Interviewer: The target is the BAH domain of mouse origin recognition complex subunit 1: IHIKVGQFVLIQGEDNKKPYVAKLIELFQNGAEVPPKKCARVQWFVRFLEIPVSKRHLLGRSPPAQEIFWYDCSDWDNKINVETIIGPVQVVALAPEEVIPVDQKSEETLFVKLSWNKKDFAPLPPE

The starting nanobody is: EVQLVESGGGVVQPGGSLRLSCAASGFSISYYTMYWYRQAAGIERELIASIEVKGDTYYVDSVKGRFTISRDNSENTMYLQMNSLRAEDTGLYYCAALPDDPSYVEDFDQLFYWGQGTLVTVSS

Designer: All structures and changes in binding described here are computed, and none is confirmed by measurement.

Interviewer: With each chain numbered sequentially, what does L98→I/F108→L in the binder's CDR3 do?

Designer: It comes out behind in the prediction, so the start remains the template, the best design so far. Position 98 still rests against target F48 and L49, and position 108 against target K18. Side-chain shape may matter, but the unchanged partners don't explain the loss.

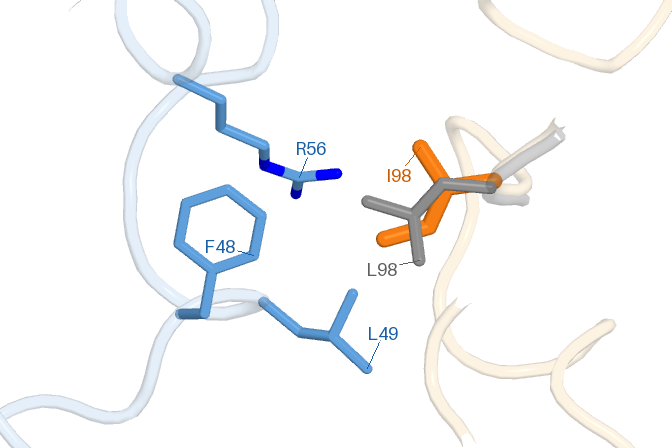
Binder L98→I near target F48, L49 and R56, with the old side chain gray, the new one orange and the target residues blue. Dashes in these pictures mark polar contacts in a single prediction; a bond that most other predictions lack is treated as absent in the text.

Interviewer: What about Y58→S/L98→Q, in CDR2 and CDR3?

Designer: Predicted binding is far weaker, and the binder has no reliable placement. In the template, Y58 lies against target H57, and L98 against target F48 and L49. Polar replacements probably cover these helical residues poorly, though I can't divide the effect between them.

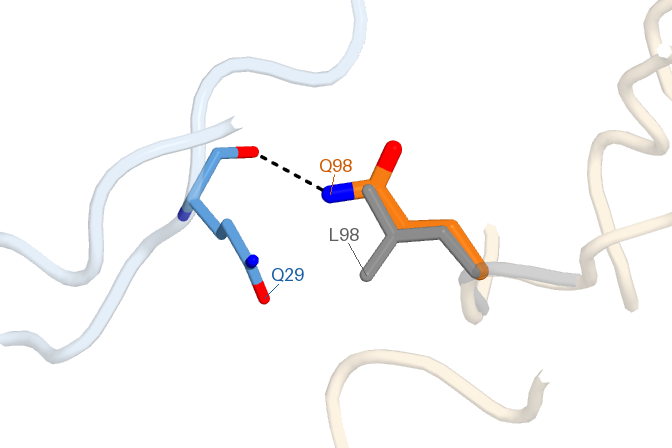
Binder L98→Q with target Q29, the old binder superimposed on the new pose.

Interviewer: How does T33→V/D109→P, in CDR1 and CDR3, fare?

Designer: The modelled interface deteriorates sharply, leaving no trustworthy pose. Binder T33 only grazes target V53, while binder D109 sits near the like charge of target E107. Any relief from removing that charge seems outweighed, perhaps by proline constraining the loop or by the loss of the threonine hydroxyl.

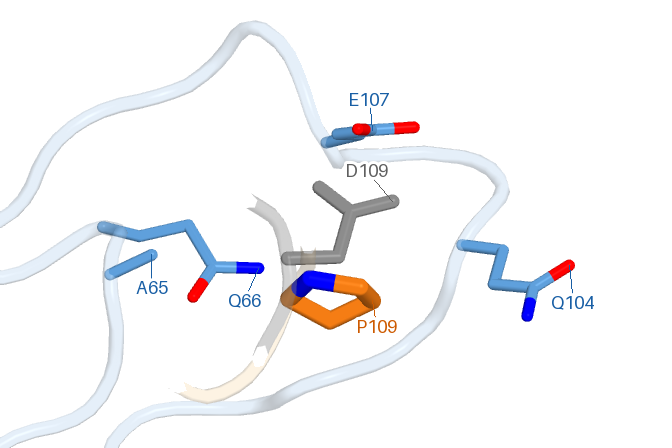
Binder D109→P with target A65, Q66, Q104 and E107.

Interviewer: And F108→Y/D109→G, both in CDR3?

Designer: This design comes out slightly ahead in the prediction and becomes the template. Tyrosine keeps the contact with target K18. Glycine removes the negative charge beside target E107 and just brushes target A65, Q66 and K105, while binder L111 gains contact with target P64. Less repulsion is a plausible reason, but either replacement could contribute.

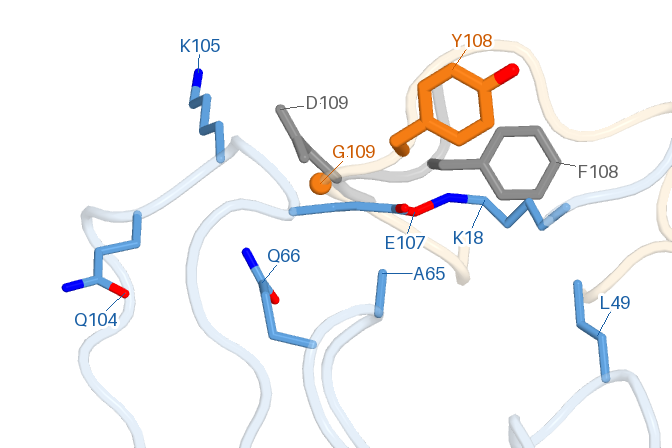
Binder F108→Y/D109→G with target residues including K18, A65, Q66, K105 and E107.

Interviewer: What happens with S50→H/E52→I in CDR2?

Designer: Predicted binding is about the same, so the template stays. Histidine settles against target H57, which the smaller serine hardly reaches. Isoleucine keeps glutamate's contact with target V53 but loses target S54, and binder L111 leaves target P64. The gain and losses may cancel.

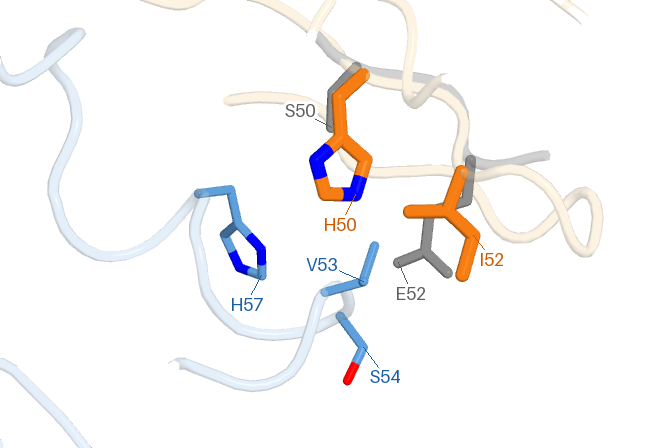
Binder S50→H/E52→I with target V53, S54 and H57.

Interviewer: How about L98→V/F112→S in CDR3?

Designer: It is expected to be a weaker binder and is set aside. The shorter valine only skims target F48 and L49. Serine hydrogen-bonds to target S62, but gives up the ring that covers both S62 and F48. Binder V105 also loses target L49, and binder L111 loses target P64. The polar bond apparently can't make up for the lost hydrophobic packing.

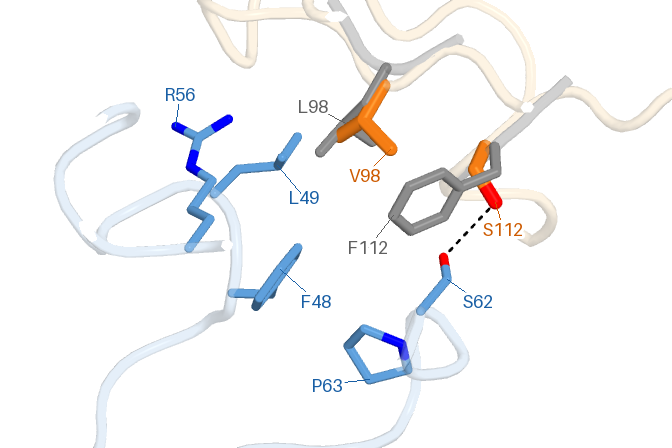
Binder L98→V/F112→S with target F48, L49, R56, S62 and P63.

Interviewer: What does Y58→Q/L98→D do?

Designer: It comes out far behind in the prediction, with no dependable binding arrangement. The aromatic partner of target H57 is gone, and a charge replaces the leucine facing target F48 and L49. Burying aspartate there is probably costly, although its effect isn't isolated.

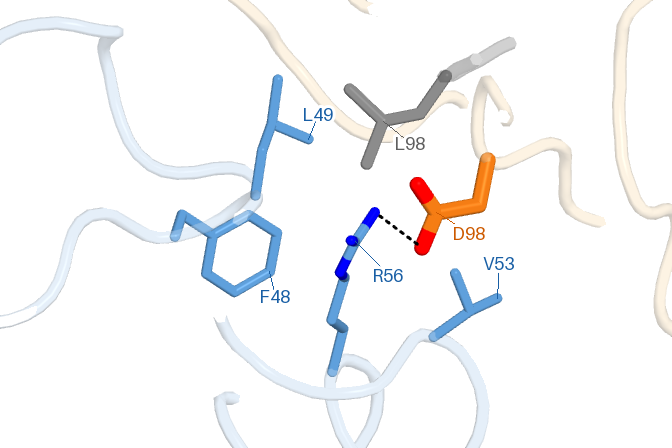
Binder L98→D with target F48, L49, V53 and R56.

Interviewer: And P102→F alone, in CDR3?

Designer: The modelled interface is about as good as before, and the template keeps proline. Proline meets target L49, while the larger phenylalanine also reaches target K18 and R47. Binder Y108 gains a hydrogen bond to K18, but binder V105 loses L49. Reaching further brings no clear advantage here.

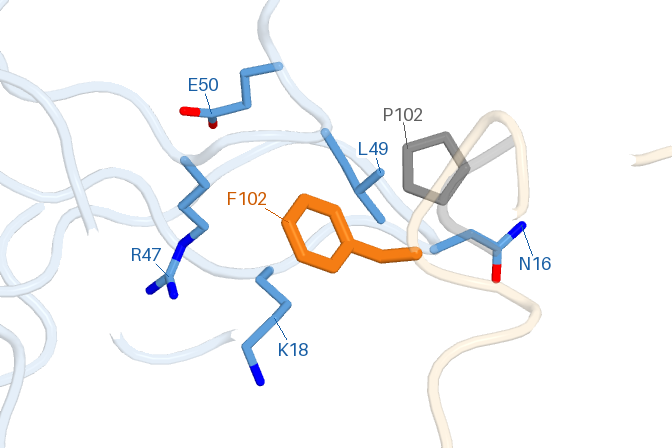
Binder P102→F with target N16, K18, R47, L49 and E50.

Interviewer: What comes of E52→H/Y58→A in CDR2?

Designer: Predicted binding is much weaker, and the binder's placement becomes uncertain. The template's E52 lies against target V53 and S54, and its Y58 against target H57. Alanine can't supply tyrosine's broad ring surface. That fits the other losses involving Y58, though histidine may contribute too.

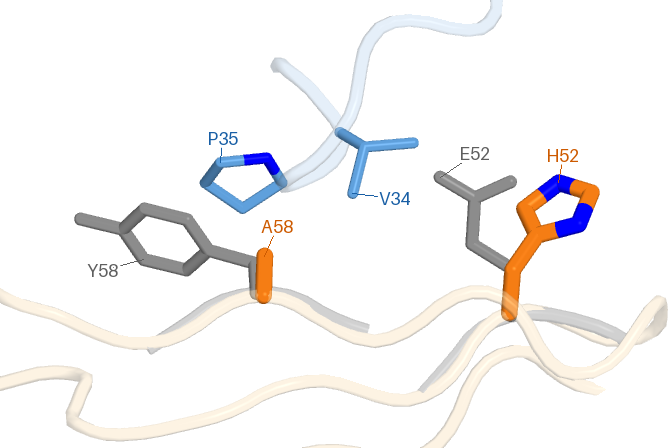
Binder E52→H/Y58→A with target V34 and P35, the old binder superimposed on the new pose.

Interviewer: How does D107→Y in CDR3 compare?

Designer: It comes out level in the prediction and isn't kept. Aspartate has no lasting target contact, and tyrosine only brushes target A65. Neighbouring binder Y108 gains hydrogen bonds with target Q66, E108 and the backbone of E107. The contacts don't explain why these bring no benefit.

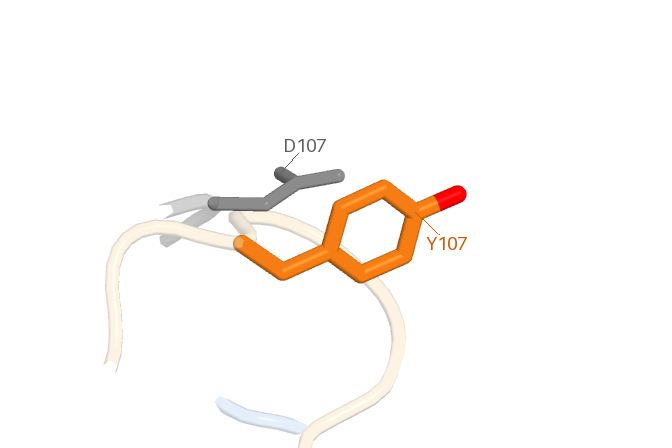
Binder D107→Y, with no target residue close enough to be drawn.

Interviewer: What about D100→E/G109→S, also in CDR3?

Designer: The modelled interface improves, and this becomes the template. Binder E100 keeps the contact with target V53 and adds a hydrogen bond from its backbone to target R56. Serine, like glycine, touches the target only lightly, and binder L111 loses target F48 and P64. The longer glutamate may let the loop sit better against the helix, but neither replacement is isolated here.

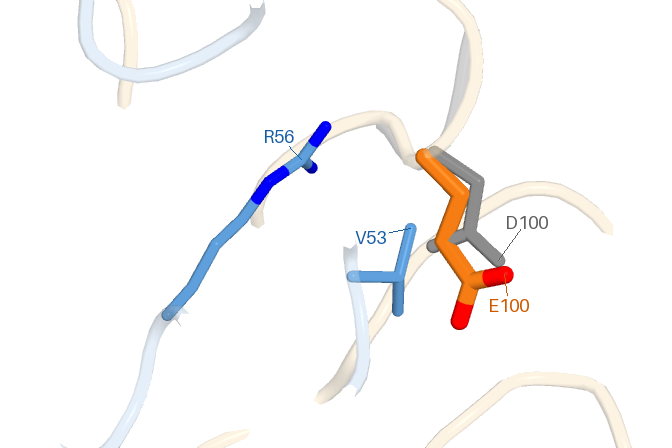
Binder D100→E with target V53 and R56.

Interviewer: And V53→N, in the binder's own CDR2?

Designer: Predicted binding is stronger, so this design is the new template. Neither valine nor asparagine makes steady contact with the target, so the contacts don't explain the gain. Asparagine might suit the loop's shape or exposure to water, but that is conjecture.

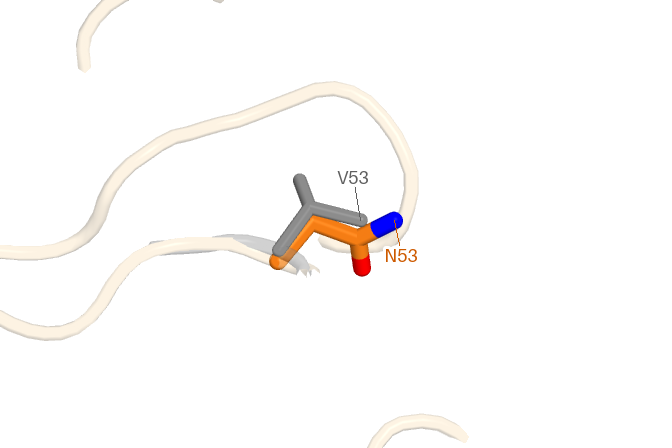
Binder V53→N, with no target residue near enough to show.

Interviewer: What does going back with S109→G do?

Designer: Predicted binding hardly changes, and serine stays. Where serine grazes target A65, glycine's backbone hydrogen-bonds to target E107. Binder E52 gains target S54 and binder L111 gains target F48, while binder Y108 loses target K18. The tie suggests that D100→E accounts for the earlier paired gain.

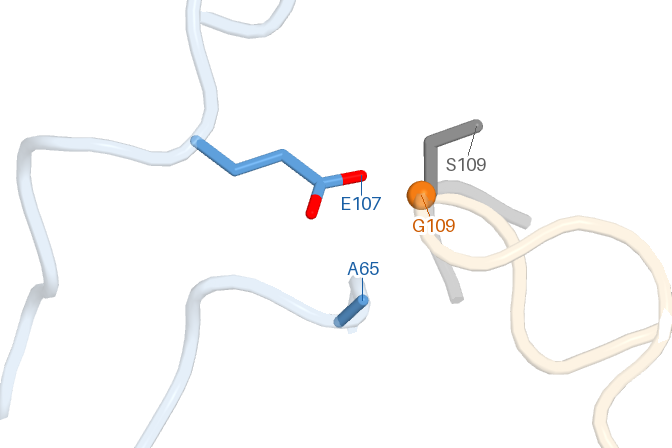
Binder S109→G with target A65 and E107.

Interviewer: How about S109→P/Q110→T in CDR3?

Designer: It is expected to bind about as well as the template, which stays. The old residues scarcely engage the target. Proline makes a main-chain hydrogen bond with target A65 and rests on target V102 and Q104, while threonine brushes A65. Binder S103 meets target K17, binder E106 forms a salt bridge with target K18, and binder Y108 shifts from K18 to A65. Proline is tolerated here, so the loss with T33→V/D109→P may reflect the valine or the different background.

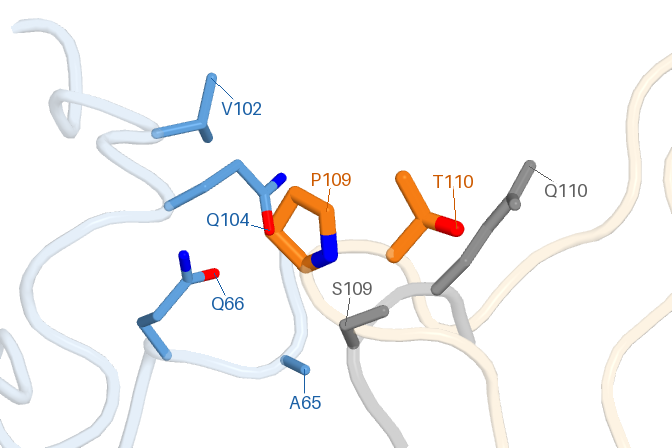
Binder S109→P/Q110→T with target A65, Q66, V102 and Q104.

Interviewer: What happens with V105→F in CDR3?

Designer: The modelled interface holds about even, so valine stays. Valine lightly touches target L49, whereas phenylalanine finds no steady partner. Binder Y104 gains packing and a backbone hydrogen bond with target N16, and binder E106 meets L49. Meanwhile, binder Y37 loses its hydrogen bond to target S62, and binder Y108 leaves target K18. The loop seems to trade one set of contacts for another.

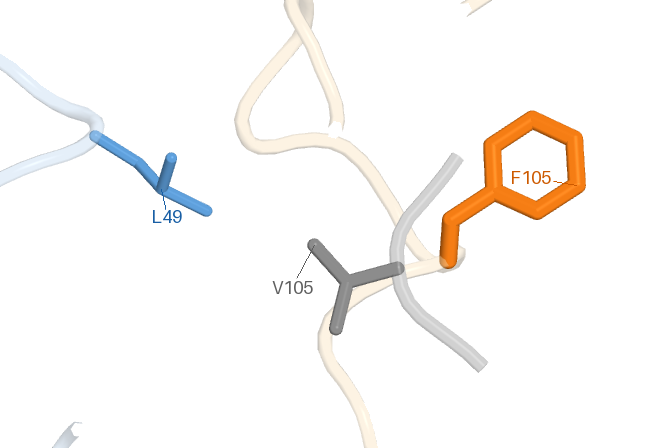
Binder V105→F with target L49.

Interviewer: And D107→S?

Designer: The prediction puts it level with the template, and it isn't carried forward. Neither residue holds a target contact. Binder E52, V105 and L111 gain target S54, L49 and F48 respectively, while binder Y37 loses its bond to the backbone of target S62. As with tyrosine, position 107 appears tolerant.

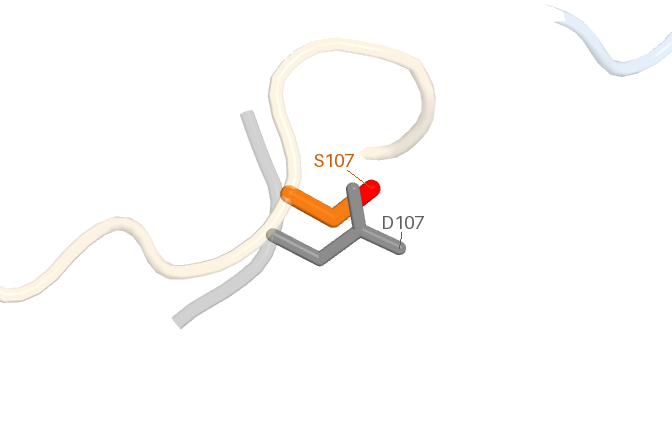
Binder D107→S, with no target residue within drawing range.

Interviewer: What does P102→L/L111→S in CDR3 do?

Designer: It is expected to be a far weaker binder, with no credible pose. In the template, both residues lie against target L49, and L111 also meets target A65. Since position 102 accepts phenylalanine, I suspect the small, polar serine at 111, though the pair doesn't prove it.

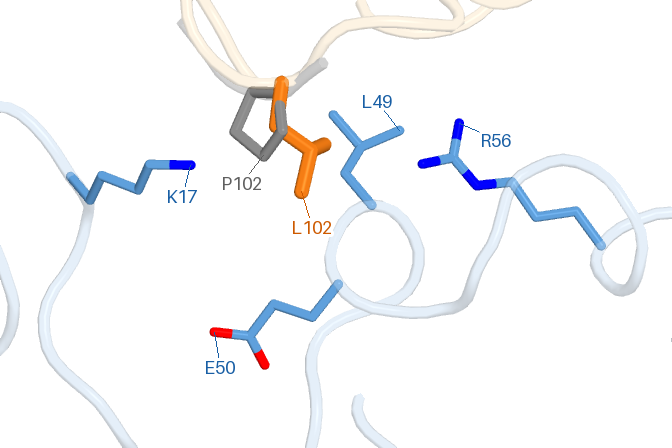
Binder P102→L with target K17, L49, E50 and R56.

Interviewer: Which design is best overall?

Designer: The one carrying V53→N/D100→E/F108→Y/D109→S relative to the start. Its predicted binding is far stronger than the start's, and its interface is modelled with moderate confidence.

Its sequence is: EVQLVESGGGVVQPGGSLRLSCAASGFSISYYTMYWYRQAAGIERELIASIENKGDTYYVDSVKGRFTISRDNSENTMYLQMNSLRAEDTGLYYCAALPEDPSYVEDYSQLFYWGQGTLVTVSS

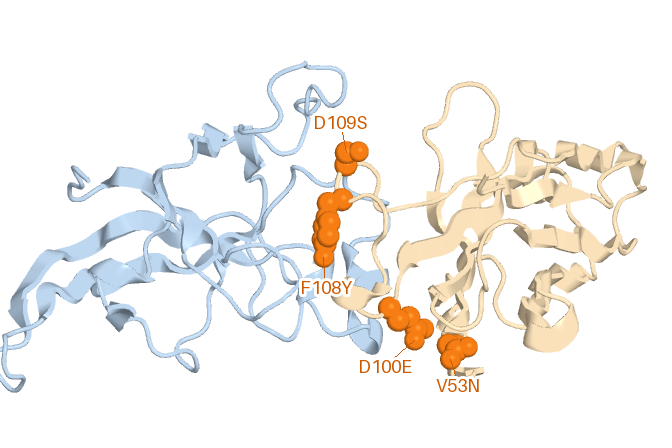
The whole final complex, with the target pale blue, the binder pale orange and side chains that differ from the start as orange spheres.

Interviewer: What does this target want from a binder?

Designer: The predictions favor hydrophobic cover over target F48 and L49, supplied by binder L98, P102, L111 and F112. Along the nearby helix, they favor an aromatic Y58 against target H57 and a glutamate at 100 against target V53, which binder E52 also touches. The backbones of binder P99 and E100 hydrogen-bond to target R56. The framework takes part too, with Y37 and W114 at target S62 and L47 at target H57 and G60, although none of these is varied.

At the edges, the favored design has an aromatic residue at binder 108 beside target K18, an uncharged one at 109, and asparagine at binder 53 for reasons the contacts don't reveal. Extra bulk at binder 102, 105 or 107 brings no predicted gain. The predictions argue against shrinking binder 58, 98, 111 or 112, or making them more polar, with the caution that this evidence all comes from paired replacements.